Client: What are the two sequences?

Consultant: The target is a bacterial mitomycin resistance protein: MNPNKVKRNNIVKLTDLPNIGKAMEQDLLLLGINKPSDLTEKNPYELYEDLCQKTGIKHDLCVLDVFISITRFMDGGEPKFWWEFTEERKRHIDDLE

The starting binder is a nanobody, numbered sequentially along its chain: QVQLQESGGGLVMTGGSLRLSCAVSGRTSDIDLFAWFRQAPGKEREFVSGMTRISGKIYSADSVKDRFTISRDKTKNTVYLQMNSLKPEDTAVYYCAAIEILRGDGYLYADDYDYWGQGTQVTVSS

Predicted starting complex, target first:
């Protein structure tokens, strides 16, 4: 759902979450995340690694940014667009090259 | 295109501690997991401990999980193995290794690793 349309008190299904459409819903289901409350206390970096390992694909890192957005939201943060987390993610995972 | 260089091996008494270092150079953003293996004389290389690059998830062999801790310093681009409560059976050459693409339990198997260091000798005396 577009983050600007997300209402905290209307979160029932996975697609009610910020940045989650049908494709991302399927990825969450593959990870055993069946409802929004299953994201509480989850590590978004671990979710991304688990997805890559289960699928055998190095997914685009914007997927990790989406996982940060939904876990942050379920932990009480405001609904934000996934690209607002890109700089934070880069600082967290980027190695010195 | 990653290079790994171990250091910190040596002679230590039973019950002692030692910290191994693995200097990582090259494009580490391609790596899914860093690990330590060891090889005792006349034995195959065996998995000791591994750490995923993105989340820092840790895997450890049952024989060492209470005594050895893998860690990583991103600013120094170095992987460590802190070894505590050392025993004579820990005597081995210790290798740093890395996998580009990790699938399932591939971290357990030396043949799945793309990059290897030269090894550093650890000797634990009685």
């Amino acid at each position: 759902m577009n983050p600007n349309k997300v209402k905290r008190n209307n979160i029932v299904k996975l697609t009610d979450l910020p940045n989650i459409g049908k494709a991302m819903e399927q990825d969450l289901l593959l990870l055993g995340i069946n409802k929004p409350s299953d994201l509480t206390e989850k590590n978004p970096y671990e979710l991304y690694e688990d997805l890559c390992q289960k699928t055998g694909i190095k997914h685009d890192l914007c997927v990790l940014d989406v996982f940060i957005s939904i876990t942050r939201f379920m932990d009480g943060g405001e609904p934000k667009f996934w690209w607002e987390f890109t700089e934070e993610r880069k600082r967290h995972i980027d190695d010195l090259e | 295109q990653v290079q790994l260089q171990e250091s910190g091996g040596g002679l230590v008494m039973t019950g002692g501690s030692l910290r191994l270092s693995c200097a990582v150079s090259g494009r580490t953003s391609d790596i899914d997991l860093f690990a330590w293996f060891r090889q005792a004389p006349g034995k195959e290389r065996e998995f000791v401990s591994g750490m995923t690059r993105i989340s820092g998830k840790i895997y450890s062999a049952d024989s060492v999980k209470d005594r050895f801790t893998i860690s990583r310093d991103k600013t120094k681009n170095t992987v460590y193995l802190q070894m505590n409560s050392l025993k004579p059976e820990d005597t081995a050459v210790y290798y740093c290794a890395a996998i580009e693409i990790l699938r399932g339990d591939g971290y357990l198997y030396a043949d799945d690793y793309d990059y290897w260091g030269q090894g550093t000798q650890v000797t634990v005396s009685s």

Client: Where do they meet?

Consultant: Mainly on a helical stretch of the target bearing Tyr45, Glu46, Tyr48, Glu49 and Gln53. The nanobody's CDR2 loop lies against it, while CDR1 and CDR3 reach the target's neighboring Lys58, and CDR1 also meets its terminal Glu97. Every structure and every effect of a swap here is computed, not measured.

Client: True or false: Asp30Glu would cost the binder some predicted binding.

Consultant: False; binding is predicted to hold, and the starting design remains the current lead. This CDR1 residue hydrogen-bonds to the target's Lys58 through its backbone, which a longer side chain can leave undisturbed.

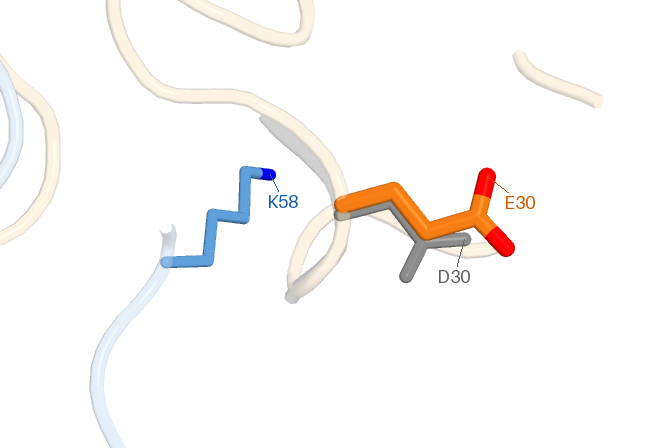
Asp30Glu beside Lys58, with the old side chain gray, the new one orange and target residues blue. In every panel, a dashed line is a polar contact in that particular model; a bond that most other predictions lack is treated as absent in the text.

Client: Is the Thr28Ile+Asp30Glu+Asp112Lys variant predicted to bind more strongly?

Consultant: Yes, it is, and it becomes the current lead. The contacts don't show why. In CDR1, Ile28 only grazes the target's tail, as threonine does, and Glu30 keeps its backbone bond. Position 112, in CDR3, has no lasting contact either way.

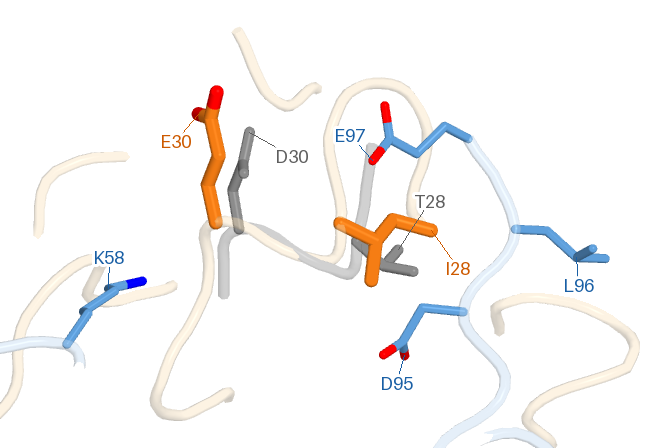
Thr28Ile and Asp30Glu with the target's Lys58, Asp95, Leu96 and Glu97.

Client: If we swap in Ile31Asp+Ile54Thr+Leu102Ser, does the modelled hold change?

Consultant: Yes, it weakens sharply, leaving no reliable pose. In the current lead, CDR2's Ile54 nestles against the target's Tyr45, Tyr48, Glu49 and Ile93, CDR3's Leu102 rests on Gln53, and CDR1's Ile31 brushes Lys58. Making all three polar probably sacrifices nonpolar packing, though no single swap can be blamed.

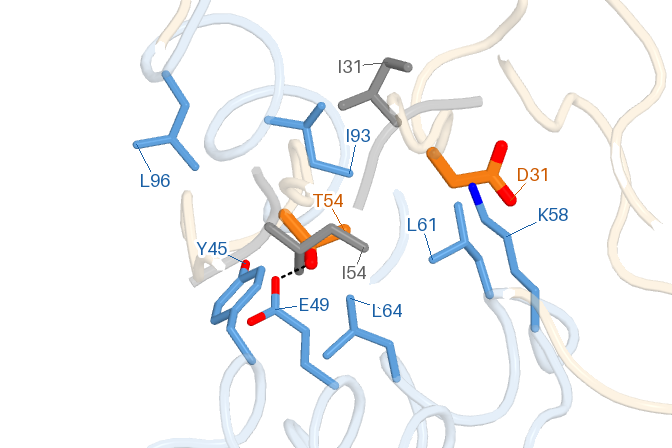
Ile54Thr and Ile31Asp near target residues including Tyr45, Glu49, Lys58 and Ile93.

Client: Is binding expected to be better with Ser55Phe?

Consultant: Yes, better in the prediction, so this step carries forward. The CDR2 residue gives up its side-chain hydrogen bond to the target's Glu49 but keeps the backbone one. Its ring lies across Asn43 and Glu49 as well as Tyr45 and Glu46, and that broader coverage probably outweighs the lost bond.

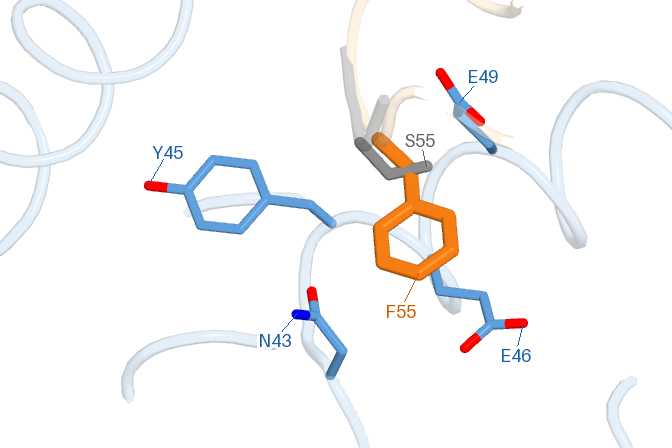
Ser55Phe with the target's Asn43, Tyr45, Glu46 and Glu49.

Client: Would Ile101Leu+Arg103Thr be expected to outcompete the current lead?

Consultant: Yes, plausibly it would, and it takes over on that prediction. In CDR3, Leu101 packs against the target's Lys58, which isoleucine only skims, while Thr103 loosens arginine's contact with the target's Gly56. The binder's Ser29 also gains hydrogen bonds to Glu97. Leucine's branching may fit better, but the swaps share the credit.

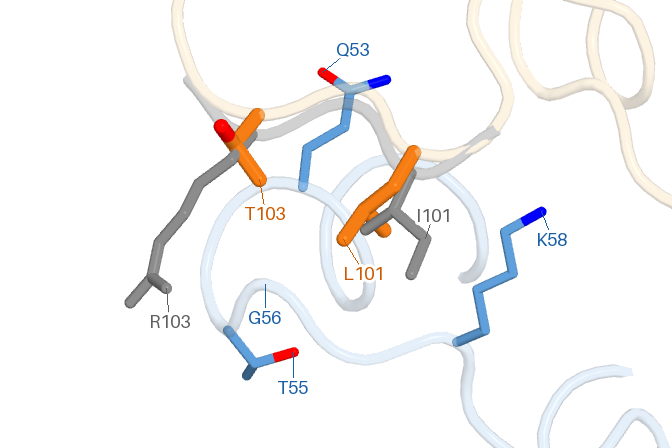
Arg103Thr and Ile101Leu near the target's Gln53, Thr55, Gly56 and Lys58.

Client: True or false: Thr52Phe+Phe55Arg would cost predicted binding.

Consultant: True, much of it is predicted to go, along with any dependable pose. CDR2's Thr52 both packs against and hydrogen-bonds to the target's Glu49. Phenylalanine is bulkier and cannot supply that bond, while arginine removes the ring at 55. Either could be responsible.

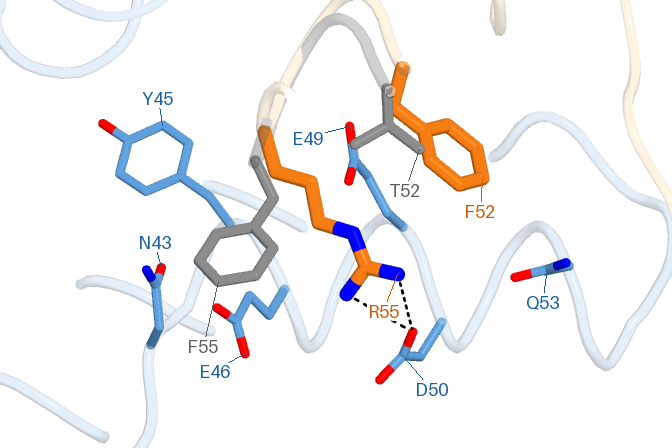
Phe55Arg and Thr52Phe among target residues including Tyr45, Glu46, Glu49 and Gln53.

Client: Is Arg27Lys+Ser29Asn+Thr52Glu predicted to bind more strongly?

Consultant: No, it is predicted to bind far more weakly, with no trustworthy pose. Glu52 would put a negative charge beside the target's Glu49, a likely repulsion. But CDR1 changes too, where Ser29 hydrogen-bonds to the target's Glu97 and Arg27 lightly touches it.

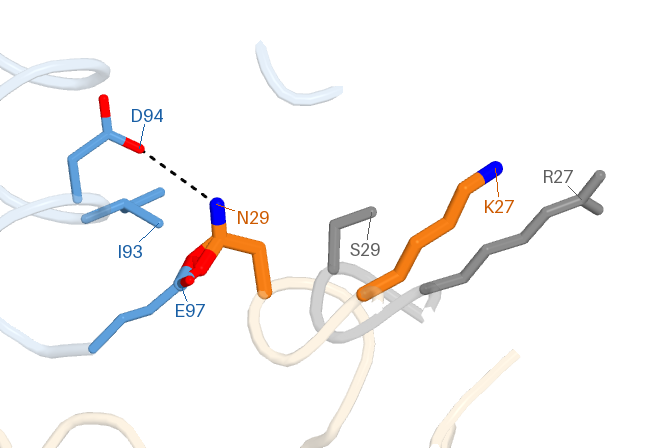
Ser29Asn and Arg27Lys near the target's Ile93, Asp94 and Glu97.

Client: With Thr52Asn+Tyr59Phe+Gly104Ser, does the modelled hold differ?

Consultant: Yes, the modelled hold is far poorer, and the pose is again uncertain. Asparagine can donate a hydrogen bond, but may lack threonine's fit against the target's Glu49. CDR2's Tyr59 and CDR3's Gly104 both skirt the target's Gln53, so losing a hydroxyl or glycine's flexibility could also matter.

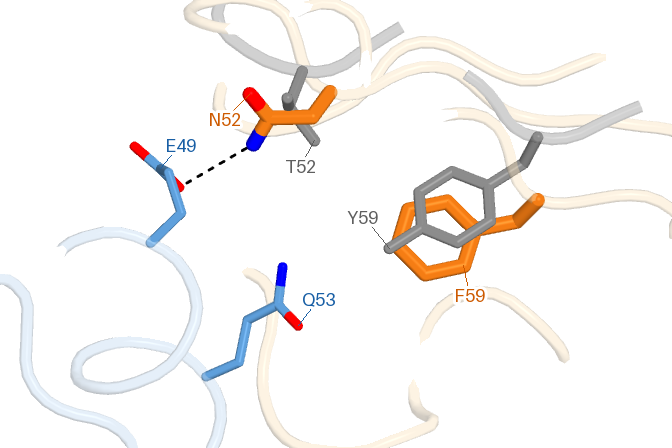
Thr52Asn and Tyr59Phe with the target's Glu49 and Gln53.

Client: Does predicted binding improve with Leu108Lys?

Consultant: No, it is predicted to be about the same, so the current lead stays. Neither side chain at this CDR3 position keeps in touch with the target, which probably explains the tolerance.

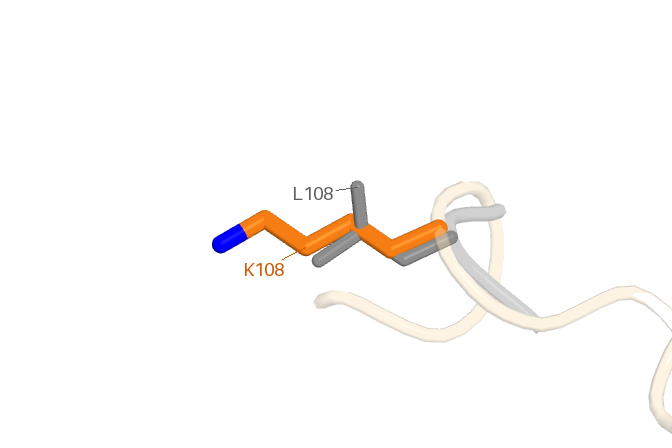
Leu108Lys, with no target residue close enough to draw.

Client: Would Arg27Gly+Ile54Thr+Phe55Tyr be expected to outcompete the current lead?

Consultant: No, it is expected to lose by a wide margin. Gly27 drops a faint contact with the target's Glu97, and Tyr55 keeps phenylalanine's partners. Thr54 no longer reaches the target's Tyr48, making the smaller, more polar side chain a suspect, though its effect isn't isolated.

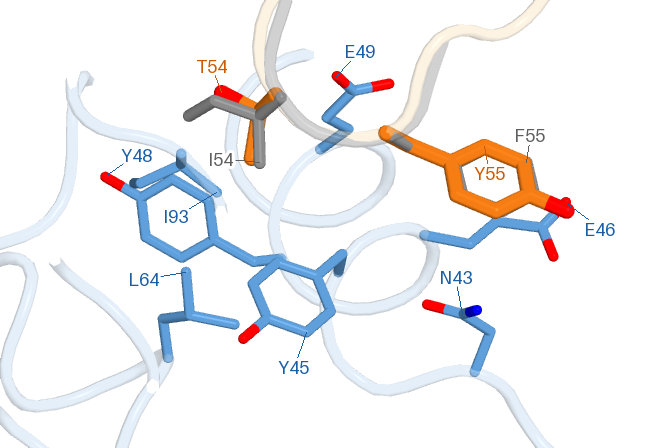
Ile54Thr and Phe55Tyr against target residues including Tyr45, Tyr48, Glu49 and Ile93.

Client: True or false: Ile54Leu+Leu102Phe would cost predicted binding.

Consultant: True, binding is predicted to fall. Leu54 loses the target's Tyr45, and neighboring Phe55 stops packing against Glu49. Phe102 still rests on Gln53, and extra contacts from the binder's Leu101 apparently don't compensate. Shape may matter at 54 as well as greasiness, but Phe102 could contribute.

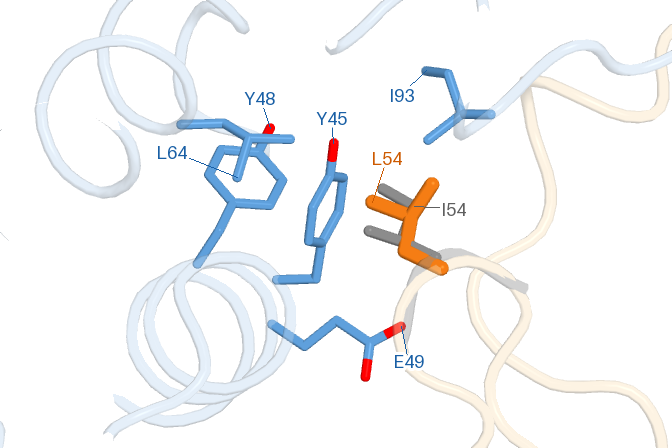
Ile54Leu with the target's Tyr45, Tyr48, Glu49, Leu64 and Ile93.

Client: Is Leu102Ser alone predicted to bind more strongly?

Consultant: No, the prediction is weaker binding. Leucine leans on the target's Gln53, whereas serine hardly reaches it. Even a polar residue like glutamine offers carbon surface, and covering it seems to count.

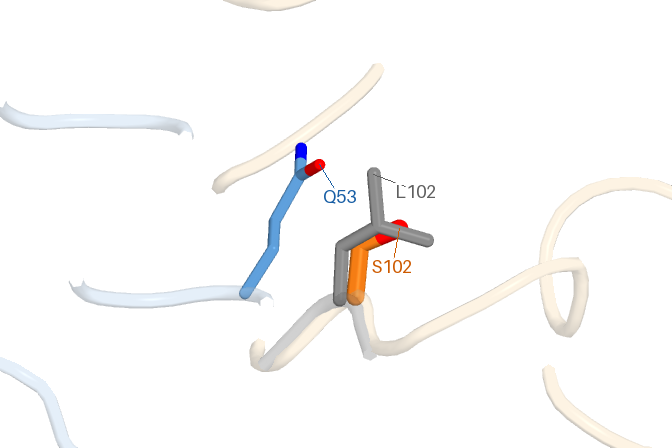
Leu102Ser beside the target's Gln53.

Client: If we swap in Glu30Gln, does the modelled hold change?

Consultant: Not really; it is modelled as before, and Glu30 stays. The backbone bond to the target's Lys58 persists, so the negative charge here looks dispensable.

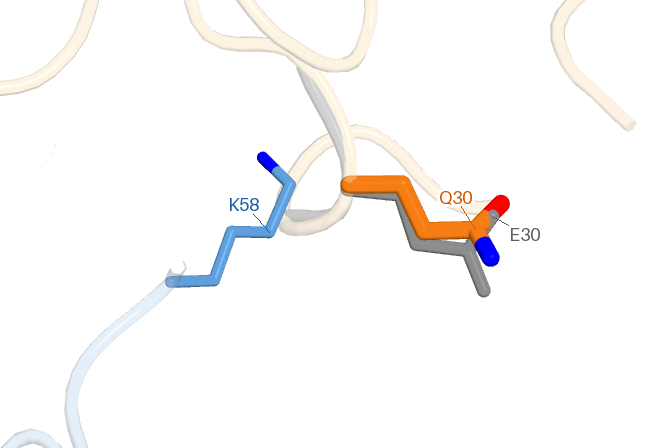
Glu30Gln beside the target's Lys58.

Client: Is binding expected to be better with Phe55Asn?

Consultant: No, it is expected to be much worse. Asparagine hydrogen-bonds to the target's Asn43 and still touches Tyr45, Glu46 and Glu49. As with serine, a small polar group seems a poor substitute for the broad ring.

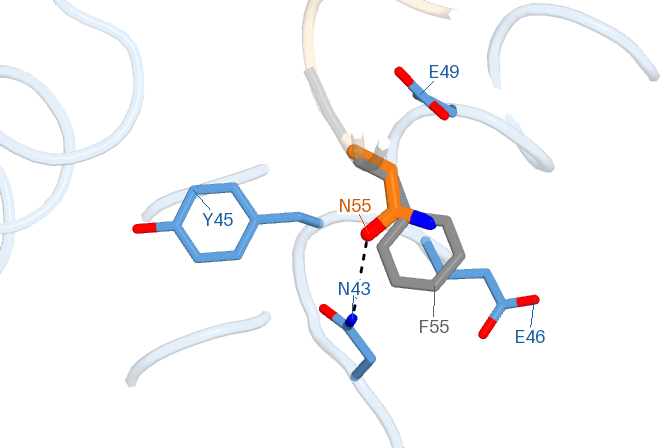
Phe55Asn with the target's Asn43, Tyr45, Glu46 and Glu49.

Client: Would Asp32Ser be expected to outcompete the current lead?

Consultant: Yes, it is predicted to, and it becomes the current lead. CDR1 loses its salt bridge to the target's Lys58, and the binder's Glu100 loses its backbone bond there. Ser32 just brushes the target's Glu49, while Leu101 gains packing against the target's Gly56. Removing a negative charge near Glu49 may help, but that is an inference.

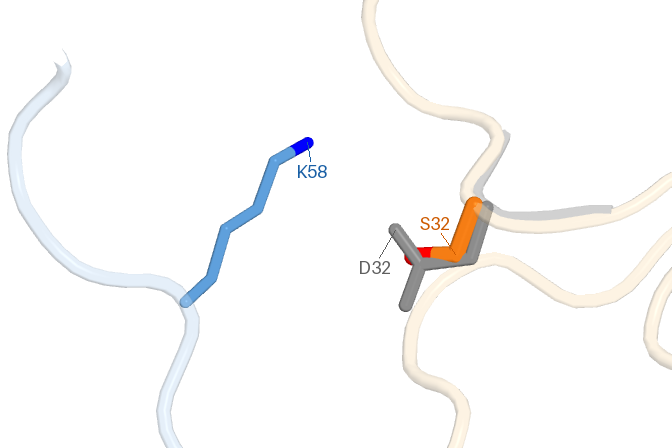
Asp32Ser near the target's Lys58.

Client: True or false: Thr52Ile+Gly56Leu+Leu101Lys would cost predicted binding.

Consultant: True, the predicted loss is large, and no credible pose emerges. Ile52 lacks the hydroxyl that bonds to the target's Glu49, and replacing the binder's Gly56 may crowd CDR2. Lys101 brings positive charge where leucine packs against the target's Gly56, Ile57 and Lys58. Any of these could contribute.

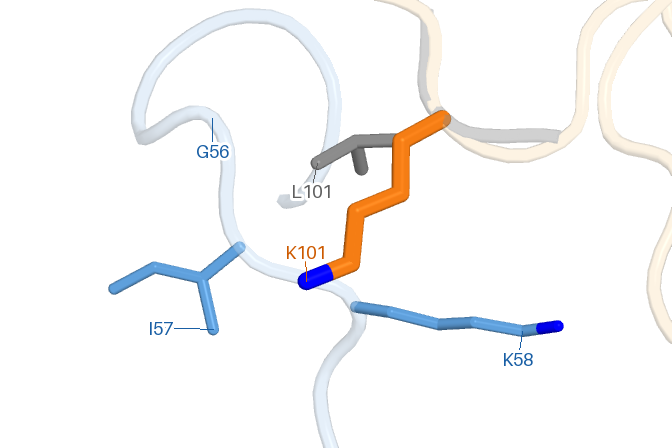
Leu101Lys laid onto the earlier design's pose, with the target's Gly56, Ile57 and Lys58.

Client: Which design comes out best?

Consultant: The one carrying Thr28Ile+Asp30Glu+Asp32Ser+Ser55Phe+Ile101Leu+Arg103Thr+Asp112Lys. It is predicted to bind far better than the start, with a confidently modelled interface.

Its sequence is: QVQLQESGGGLVMTGGSLRLSCAVSGRISEISLFAWFRQAPGKEREFVSGMTRIFGKIYSADSVKDRFTISRDKTKNTVYLQMNSLKPEDTAVYYCAAIELLTGDGYLYADKYDYWGQGTQVTVSS

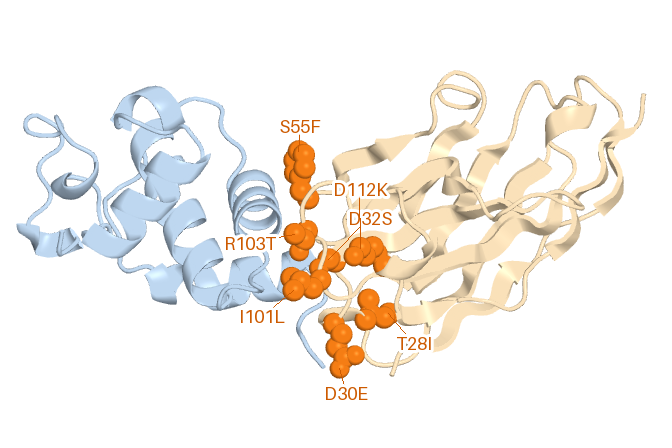
The whole final complex, target pale blue and binder pale orange, with side chains that differ from the start as orange spheres.

Client: So what does this target want from a binder?

Consultant: The predictions favor a close-fitting CDR2 around the target's Glu49: threonine at 52 for its hydrogen bond, isoleucine at 54 against Tyr45, Tyr48 and Ile93, and phenylalanine at 55 across Asn43, Tyr45 and Glu46. The backbones of 54 and 55 also bond to Glu49. In CDR3 they favor leucines, with 101 against the target's Gly56 to Lys58 and 102 against Gln53, which the binder's Tyr59 and Gly104 hydrogen-bond to in the final design. Serine is preferred to aspartate at 32, while 30 and 108 tolerate the swaps tried.

They argue against small polar side chains at 55 and 102, and against assuming that a hydrogen bond or salt bridge is worth more than packing. Replacing Thr52 or Ile54 also looks risky: every variant that does so is predicted to bind worse, although each carries other swaps too.